# Tuning a minibinder against a palm SUMO protein

The target was small ubiquitin-related modifier (SUMO) from the palm family, Arecaceae: MSVVMAKEDNRRFSERSSRINIKIVSNDGYDSVTVRVKRSVKMKDLMKAYNDRRSVDSNTFEFLLDGHRIQGEQTPDELEMKDGDEIDAMVHGHGGSFLLLYL

The starting design was a 91-residue helical minibinder: DDEDDEEYNEELIEEIKYYLDELYELVKDDPDLRKIYLQKKKQFEKKVKEYKTQKDNKDGLEISLQILIQSVIQVIKKVEKIKKKQGGGDE

This is the structural model for those sequences.
């Protein structure tokens, strides 16, 4: 008796989802968040919503996909993102040399 | 379609209300923890007002509501952990 059958049938009856899950992980110890967004959303909308949640302005975080800066006018489709992909929200100057010089 | 997006956003709004009610029941008797509920409720009400007055930002609202849901759920879990420690007298 076969025990593995059902997953491909779901693909035939379901349209491919227009939304994907994106996980946002910051470098300052804040809990990660996961959001489901349209593949066509502008990344600036994601970034703005995150900045608003963190109560910071638009210059506080640099957002990276696999180490590469994300531009606000890009979409998940243009970035070739897949469901479950992670982006990094990196605080500017978090490990900055200026703080060392201050001491 | 635009109509599907409005239904999705309404579902998110109802989901936040559900978790806010859950959070309220957990914190209503603790003045310090109740401040967290009030802050979350105020954030929710502000976003709903912005949605009703600014029709151009539906994608941003959708994202913001999802982030708010997760932050409320995370706080619920933290409050439950705090209450378990206060009630647990393990050695």
């Amino acid at each position: 008796m076969s025990v593995v059958m059902a997953k491909e049938d779901n693909r035939r009856f379901s349209e491919r989802s227009s939304r994907i899950n994106i996980k946002i992980v910051s470098n300052d110890g804040y809990d990660s968040v996961t959001v489901r967004v349209k593949r066509s959303v502008k990344m600036k909308d994601l970034m703005k919503a995150y900045n608003d949640r963190r109560s910071v302005d638009s210059n506080t975080f640099e957002f990276l996909l696999d180490g590469h800066r994300i531009q606000g006018e890009q979409t998940p489709d243009e970035l070739e993102m897949k469901d479950g992909d992670e982006i990094d929200a990196m605080v500017h100057g978090h490990g900055g040399s200026f703080l060392l010089l201050y001491l | 379609d635009d109509e599907d997006d409005e239904e999705y956003n309404e579902e998110l709004i109802e989901e936040i209300k559900y978790y806010l009610d859950e959070l309220y029941e957990l914190v209503k008797d603790d003045p310090d923890l109740r401040k967290i509920y009030l802050q979350k409720k105020k954030q929710f009400e502000k976003k709903v007002k912005e949605y009703k007055t600014q029709k151009d930002n539906k994608d941003g609202l959708e994202i913001s509501l999802q982030i708010l849901i997760q932050s409320v759920i995370q706080v619920i879990k933290k409050v439950e952990k705090i209450k378990k420690k206060q009630g647990g007298g393990d050695e």

The site spanned a target strand, Val33 to Lys38, and a helix carrying Ala49 and Arg53. From the binder's third helix, Ile63 and Ile67 covered the hydrophobic surface between them, while Gln66, Gln70 and Gln74 hydrogen-bonded to the target's backbone at Arg36, Thr34 and Ser32. Salt bridges lined the rim.

None of these binders was made or assayed; all structures and outcomes are predictions.

## Candidate 1

Changing binder glutamine 39 to histidine left the ranking about level with the start. Neither side chain engaged the target from this spot on the second helix. The starting design remained the running best.

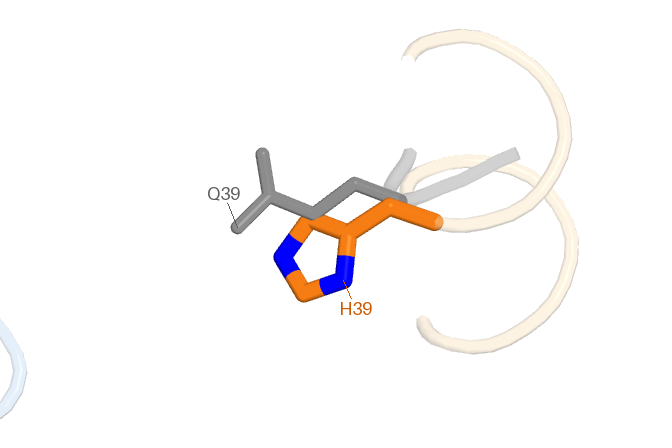
Glutamine 39 to histidine, with the old side chain gray and the new orange; target residues, blue in close-ups, are too distant to appear here. Each close-up shows one of several predicted models, with close polar atoms joined by dashes; the text goes by what most predictions agree on, which may be fewer bonds.

## Candidate 2

Isoleucine 63 to glutamine, glutamine 66 to arginine and glutamine 70 to tyrosine together ranked far worse. No reliable binding arrangement emerged. Binder Ile63 had nestled among the target's Val35, Val37 and Leu46, and both glutamines had bonded to its strand. Disturbing hydrophobic packing and hydrogen bonding at once probably cost too much, though no single change could be blamed.

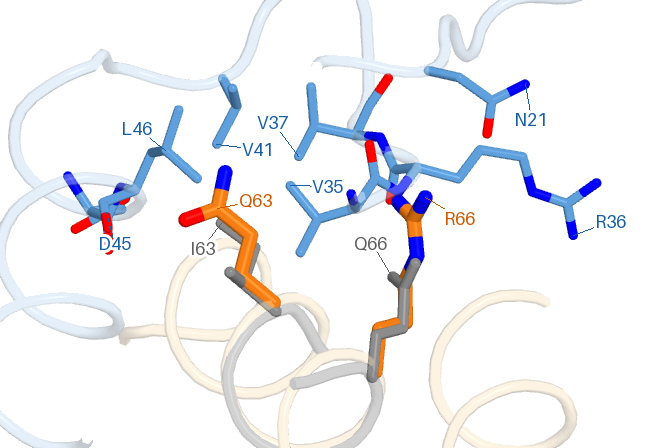
Isoleucine 63 to glutamine and glutamine 66 to arginine, overlaid on the earlier pose near target Val35, Arg36, Val37 and Leu46.

## Candidate 3

Combining glutamate 62 to phenylalanine, glutamine 66 to methionine and glutamine 70 to tyrosine was computed to be highly unfavorable. Even with Ile63 intact, the binder could not be placed with confidence. The original residues had supplied a salt bridge to target Arg19 and hydrogen bonds to the strand, which suggested that these polar contacts mattered as a group.

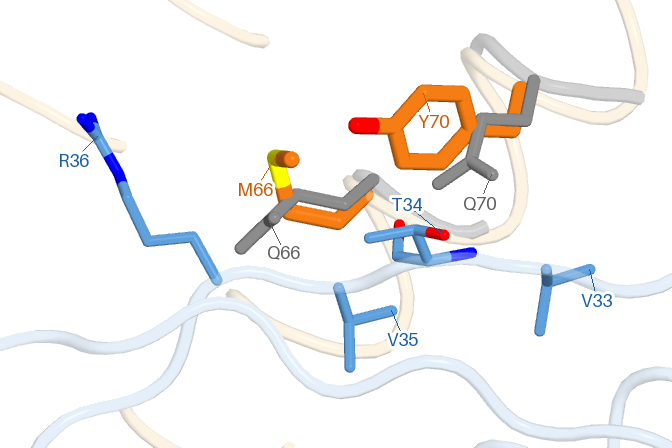
Glutamine 70 to tyrosine and glutamine 66 to methionine, overlaid on the earlier pose beside target Val33 to Arg36.

## Candidate 4

Aspartate 5 to glutamate, lysine 47 to arginine and serine 71 to glutamine made no real difference to the ranking. Binder Glu5 kept a salt bridge to target Arg19 but not Lys38, and Arg47 preserved the pairing with target Asp52. Binder Gln71 added a hydrogen bond to target Arg53, so gains and losses may have cancelled.

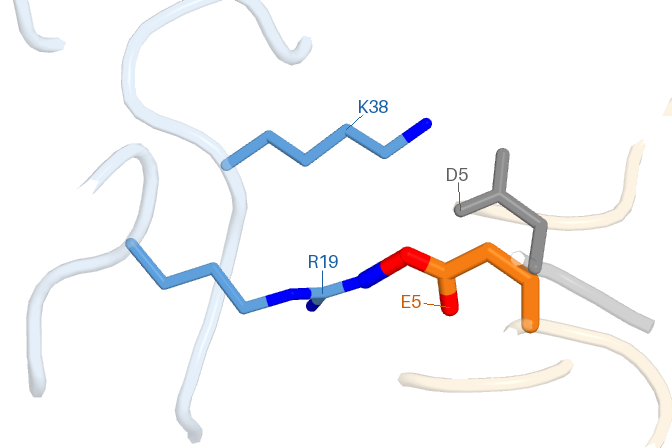
Aspartate 5 to glutamate, with target Arg19 and Lys38.

## Candidate 5

With serine 71 to methionine, valine 75 to serine and glycine 87 to lysine, the design ranked better. Binder Ser71 had only grazed target Arg53, whereas methionine lay against both Arg53 and Arg54. Its flexible, nonpolar chain suits the hydrocarbon stems of arginines. Binder positions 75 and 87 made no lasting contact, so Met71 was the plausible contributor, although it was never tried alone. All three changes entered the running best.

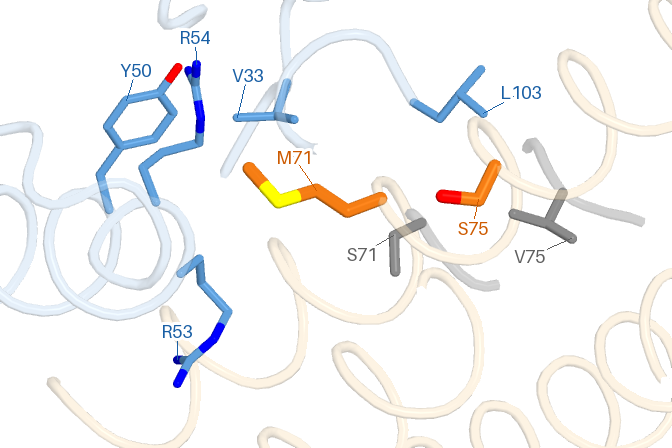
Serine 71 to methionine and valine 75 to serine, near target Tyr50, Arg53, Arg54 and Leu103.

## Candidate 6

Glutamine 39 to histidine, tried on the new running best, ranked higher and was kept. Binder Gln39 had by now come to rest on target Val56, and the histidine ring instead met Leu100, near the target's C-terminus. Binder Lys78 also gained a hydrogen bond to the backbone of target Tyr102. A change that was neutral in candidate 1 thus helped here, perhaps because the target was now within reach.

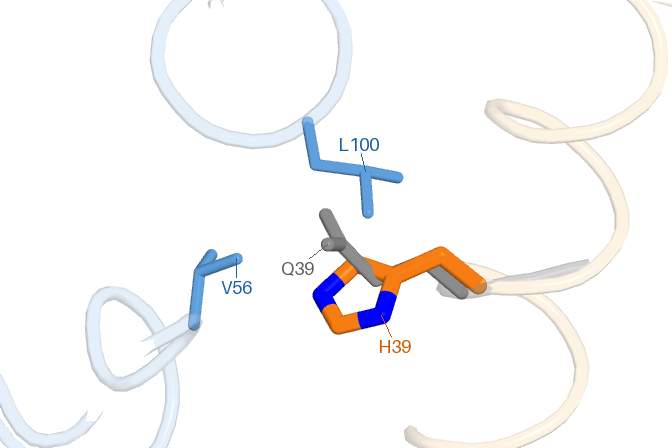
Glutamine 39 to histidine, with target Val56 and Leu100.

## Candidate 7

Changing glutamate 62 to arginine was expected to enhance affinity. This third-helix position traded its salt bridge with target Arg19 for one with target Glu8. The new arginine also lay against Arg19, and the fresh pairing and packing apparently outweighed the repulsion between like charges. This candidate became the running best.

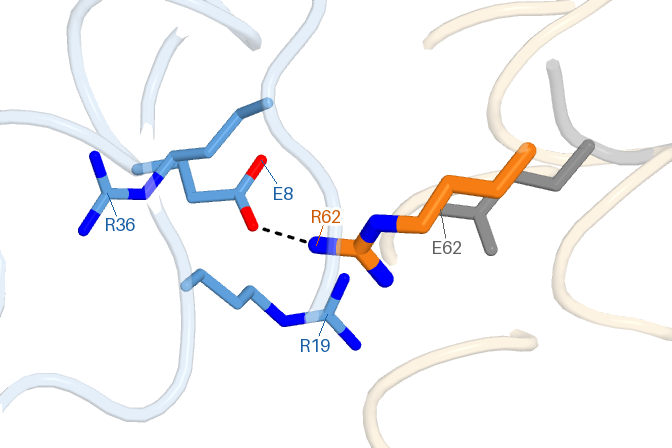
Glutamate 62 to arginine, among target Glu8, Arg19 and Arg36.

## Candidate 8

Glutamate 10 to lysine ranked about the same and was not kept. Neither residue held on to the target from this first-helix position, so the reversed charge presumably had little to act on.

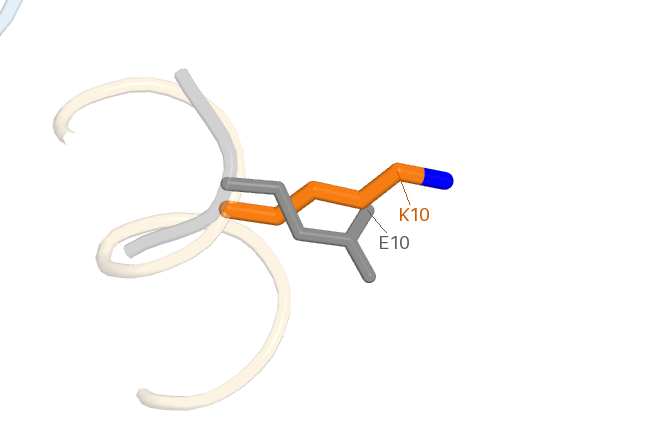
Glutamate 10 to lysine, with no target residue near enough to show.

## Candidate 9

Changing aspartate 90 to asparagine was computed to be neutral. Both residues, in the binder's tail, stayed free of the target. Binder Ile36 lost touch with target Leu99, and Gln43 with the backbone of target Asp52, at no evident cost.

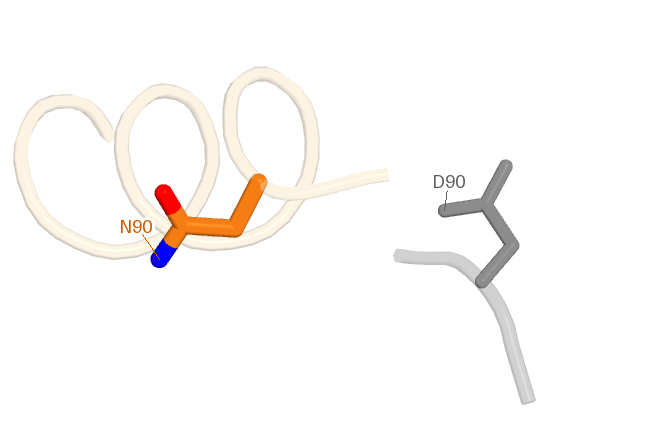
Aspartate 90 to asparagine, with the old binder overlaid on the new pose and no target residue nearby.

## Candidate 10

The ranking held steady with serine 64 to alanine. Removing this third-helix hydroxyl removed a hydrogen bond to target Arg53, leaving only glancing contact with that residue and Ala49. The bond therefore seemed dispensable, and the running best stood.

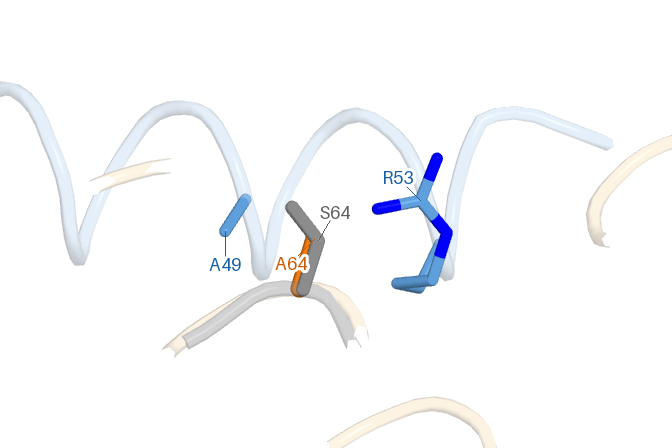
Serine 64 to alanine, beside target Ala49 and Arg53.

## Candidate 11

Lysine 40 to aspartate ranked far lower. From the second helix, binder Lys40 had hydrogen-bonded to the backbone of Leu103, the target's last residue. Aspartate, short and unable to donate that bond, found no stable partner. The binder shifted, and its Ile36 left target Leu99, Leu100 and Leu103, suggesting that the lysine had helped hold this hydrophobic segment in place.

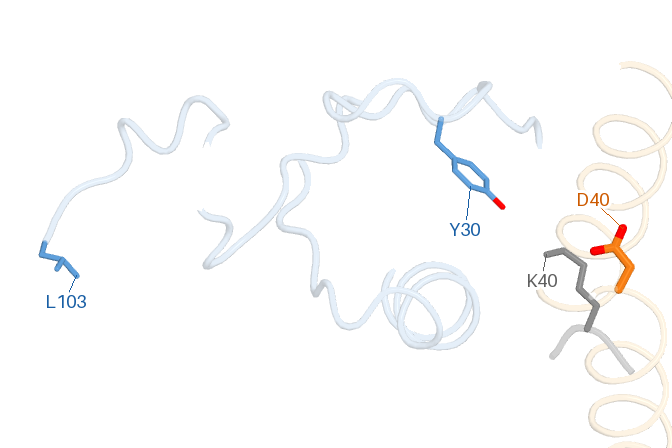
Lysine 40 to aspartate, with target Tyr30 and Leu103.

## Candidate 12

Together, aspartate 30 to serine, lysine 40 to aspartate and isoleucine 69 to alanine were expected to reduce affinity sharply. Binder Asp40 formed a salt bridge with target Arg53, but the bond to target Leu103 and the leucine contacts of binder Ile36 vanished again. Binder position 69 no longer reached target Ser2, and position 30 stayed outside the interface. The new salt bridge evidently could not repay these losses.

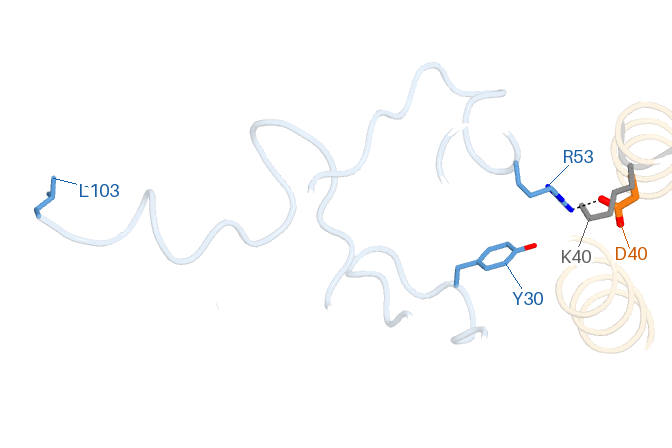
Lysine 40 to aspartate, with target Tyr30, Arg53 and Leu103.

## Candidate 13

Lysine 40 to aspartate, glutamine 43 to leucine and lysine 58 to leucine ranked worse as a set. In a shifted pose, binder Ile36 lost the same leucines. Binder Leu43 touched target Asp52 and Arg53 without glutamine's hydrogen bonds, while position 58 remained uninvolved. Salt bridges from binder Asp40 and Lys47 to target Arg53 and Asp52, respectively, may have softened the penalty.

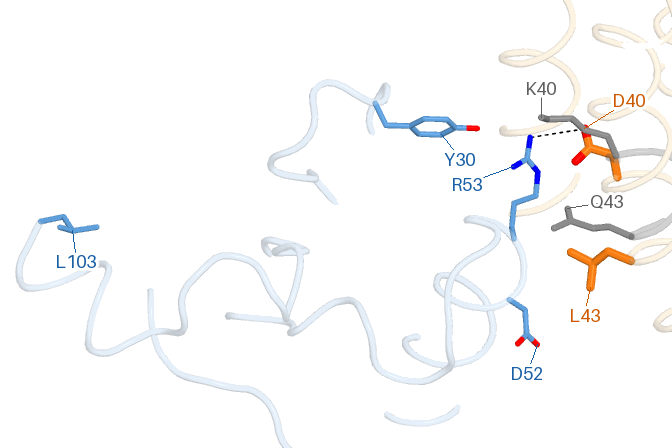
Glutamine 43 to leucine and lysine 40 to aspartate, near target Tyr30, Asp52, Arg53 and Leu103.

## Candidate 14

Leucine 33 to methionine ranked on a par with the running best and was not adopted. On the second helix, binder Leu33 had merely brushed target Leu99 and Leu103, so little was probably lost when methionine did not engage them.

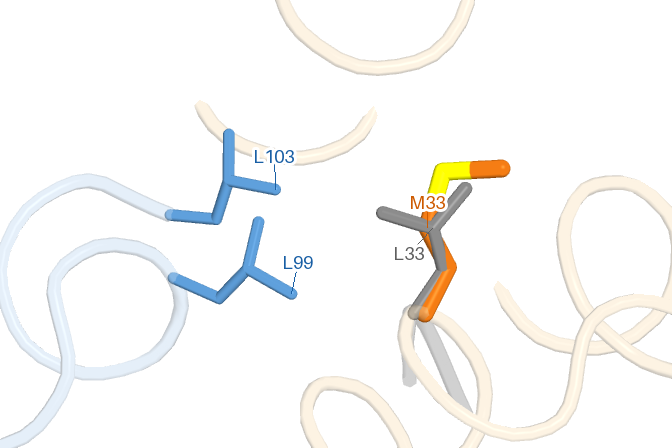
Leucine 33 to methionine, near target Leu99 and Leu103.

## Candidate 15

Changing glutamine 74 to valine was computed to be unfavorable. Binder Gln74 had rested on Asp31 and bonded to the backbone of Ser32 in a target loop. Valine contacted target Tyr30 and Asp31, but its side chain cannot form hydrogen bonds, a likely reason for the drop.

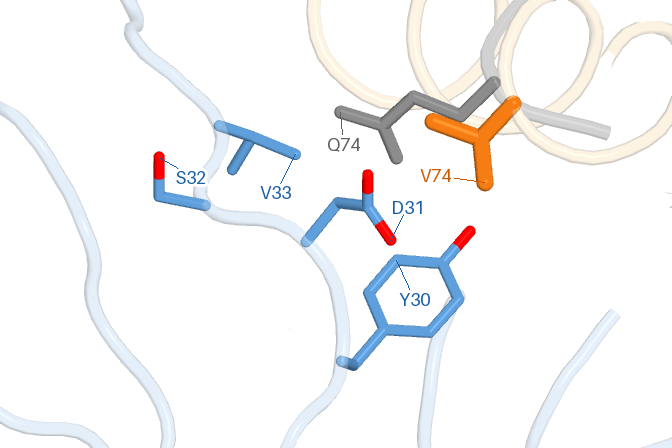
Glutamine 74 to valine, beside target Tyr30 to Val33.

## Candidate 16

The design carrying serine 64 to alanine, glutamine 74 to asparagine and aspartate 90 to asparagine ranked lower. Binder Asn74 still touched target Asp31 but missed the Ser32 backbone. The other two changes had each been neutral alone, which pointed to position 74 without proving it responsible. Asparagine has glutamine's amide but, being one carbon shorter, probably lacked the reach.

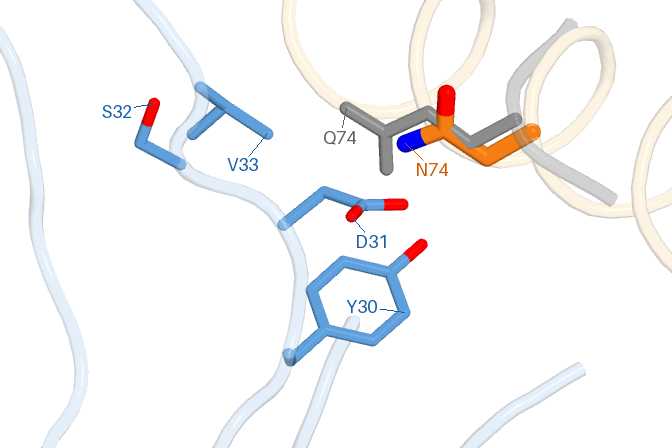
Glutamine 74 to asparagine, beside target Tyr30 to Val33.

## Candidate 17

Glutamine 70 to tryptophan was expected to reduce affinity greatly. Binder Gln70 had fitted against target Met5 and Val33 while bonding to the Thr34 backbone. Tryptophan bonded to the backbone of target Ser32 instead, the binder moved, and its Ile36 lost the target's C-terminal leucines. The bulky ring seemed unable to fit without disturbing other parts of the interface.

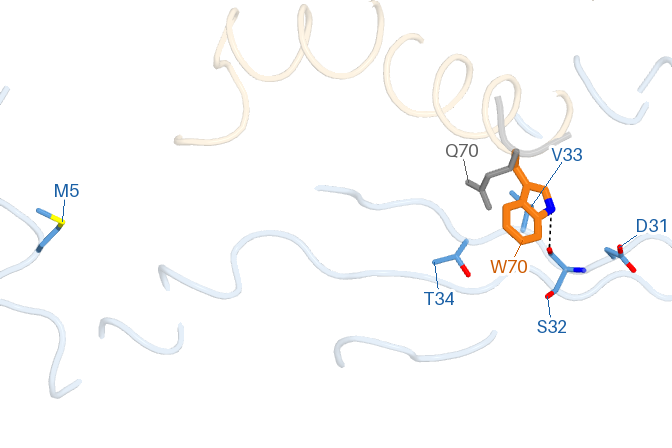
Glutamine 70 to tryptophan, with target Met5, Ser32, Val33 and Thr34.

## Candidate 18

Changing lysine 40 to tyrosine gave a design that ranked worse. The tyrosine hydrogen-bonded to target Tyr30 rather than the Leu103 backbone. Binder Ser75 also lost a bond to that backbone, and Ile36 parted from target Leu100. As with aspartate, a looser hold on the target's C-terminus was the likely cost.

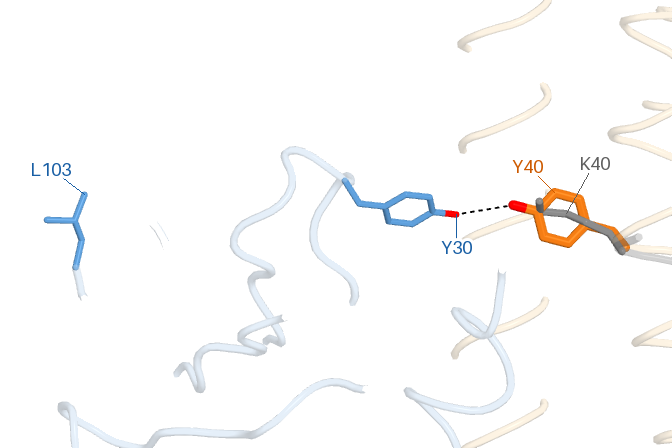
Lysine 40 to tyrosine, with target Tyr30 and Leu103.

## The final design

The overall best was candidate 7: DDEDDEEYNEELIEEIKYYLDELYELVKDDPDLRKIYLHKKKQFEKKVKEYKTQKDNKDGLRISLQILIQMVIQSIKKVEKIKKKQKGGDE

It ranked far better than the start and carried glutamine 39 to histidine, glutamate 62 to arginine, serine 71 to methionine, valine 75 to serine and glycine 87 to lysine.

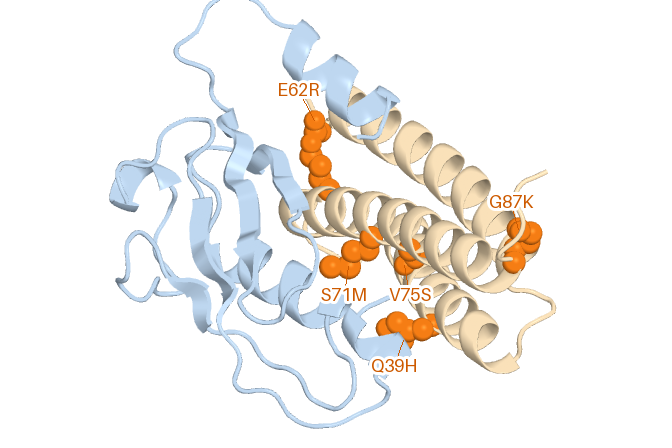
The final complex, with the target pale blue, the binder pale orange and side chains that differ from the start as orange spheres.

## What this target wants

The predictions favored a binder whose third helix laid hydrophobic Ile63 and Ile67 over target Val35 and Ala49, with glutamines at 66, 70 and 74 bonding to the target's backbone. Single changes supported Gln70 and Gln74, whereas positions 63 and 66 were changed only in groups and 67 never was. Arginine was preferred to glutamate at binder position 62, near target Glu8, and methionine at 71 probably helped against target Arg53 and Arg54.

On the binder's second helix, the predictions favored Lys40 bonding to the target's last residue, with Ile36 against the nearby leucines. Histidine at 39 helped only after the changes of candidate 5.

The computed results argued against aspartate or tyrosine at binder position 40, bulky aromatics at 70 and shorter side chains at 74. Each of these gave up an existing hydrogen bond to the target's backbone, and no replacement contact made up the difference.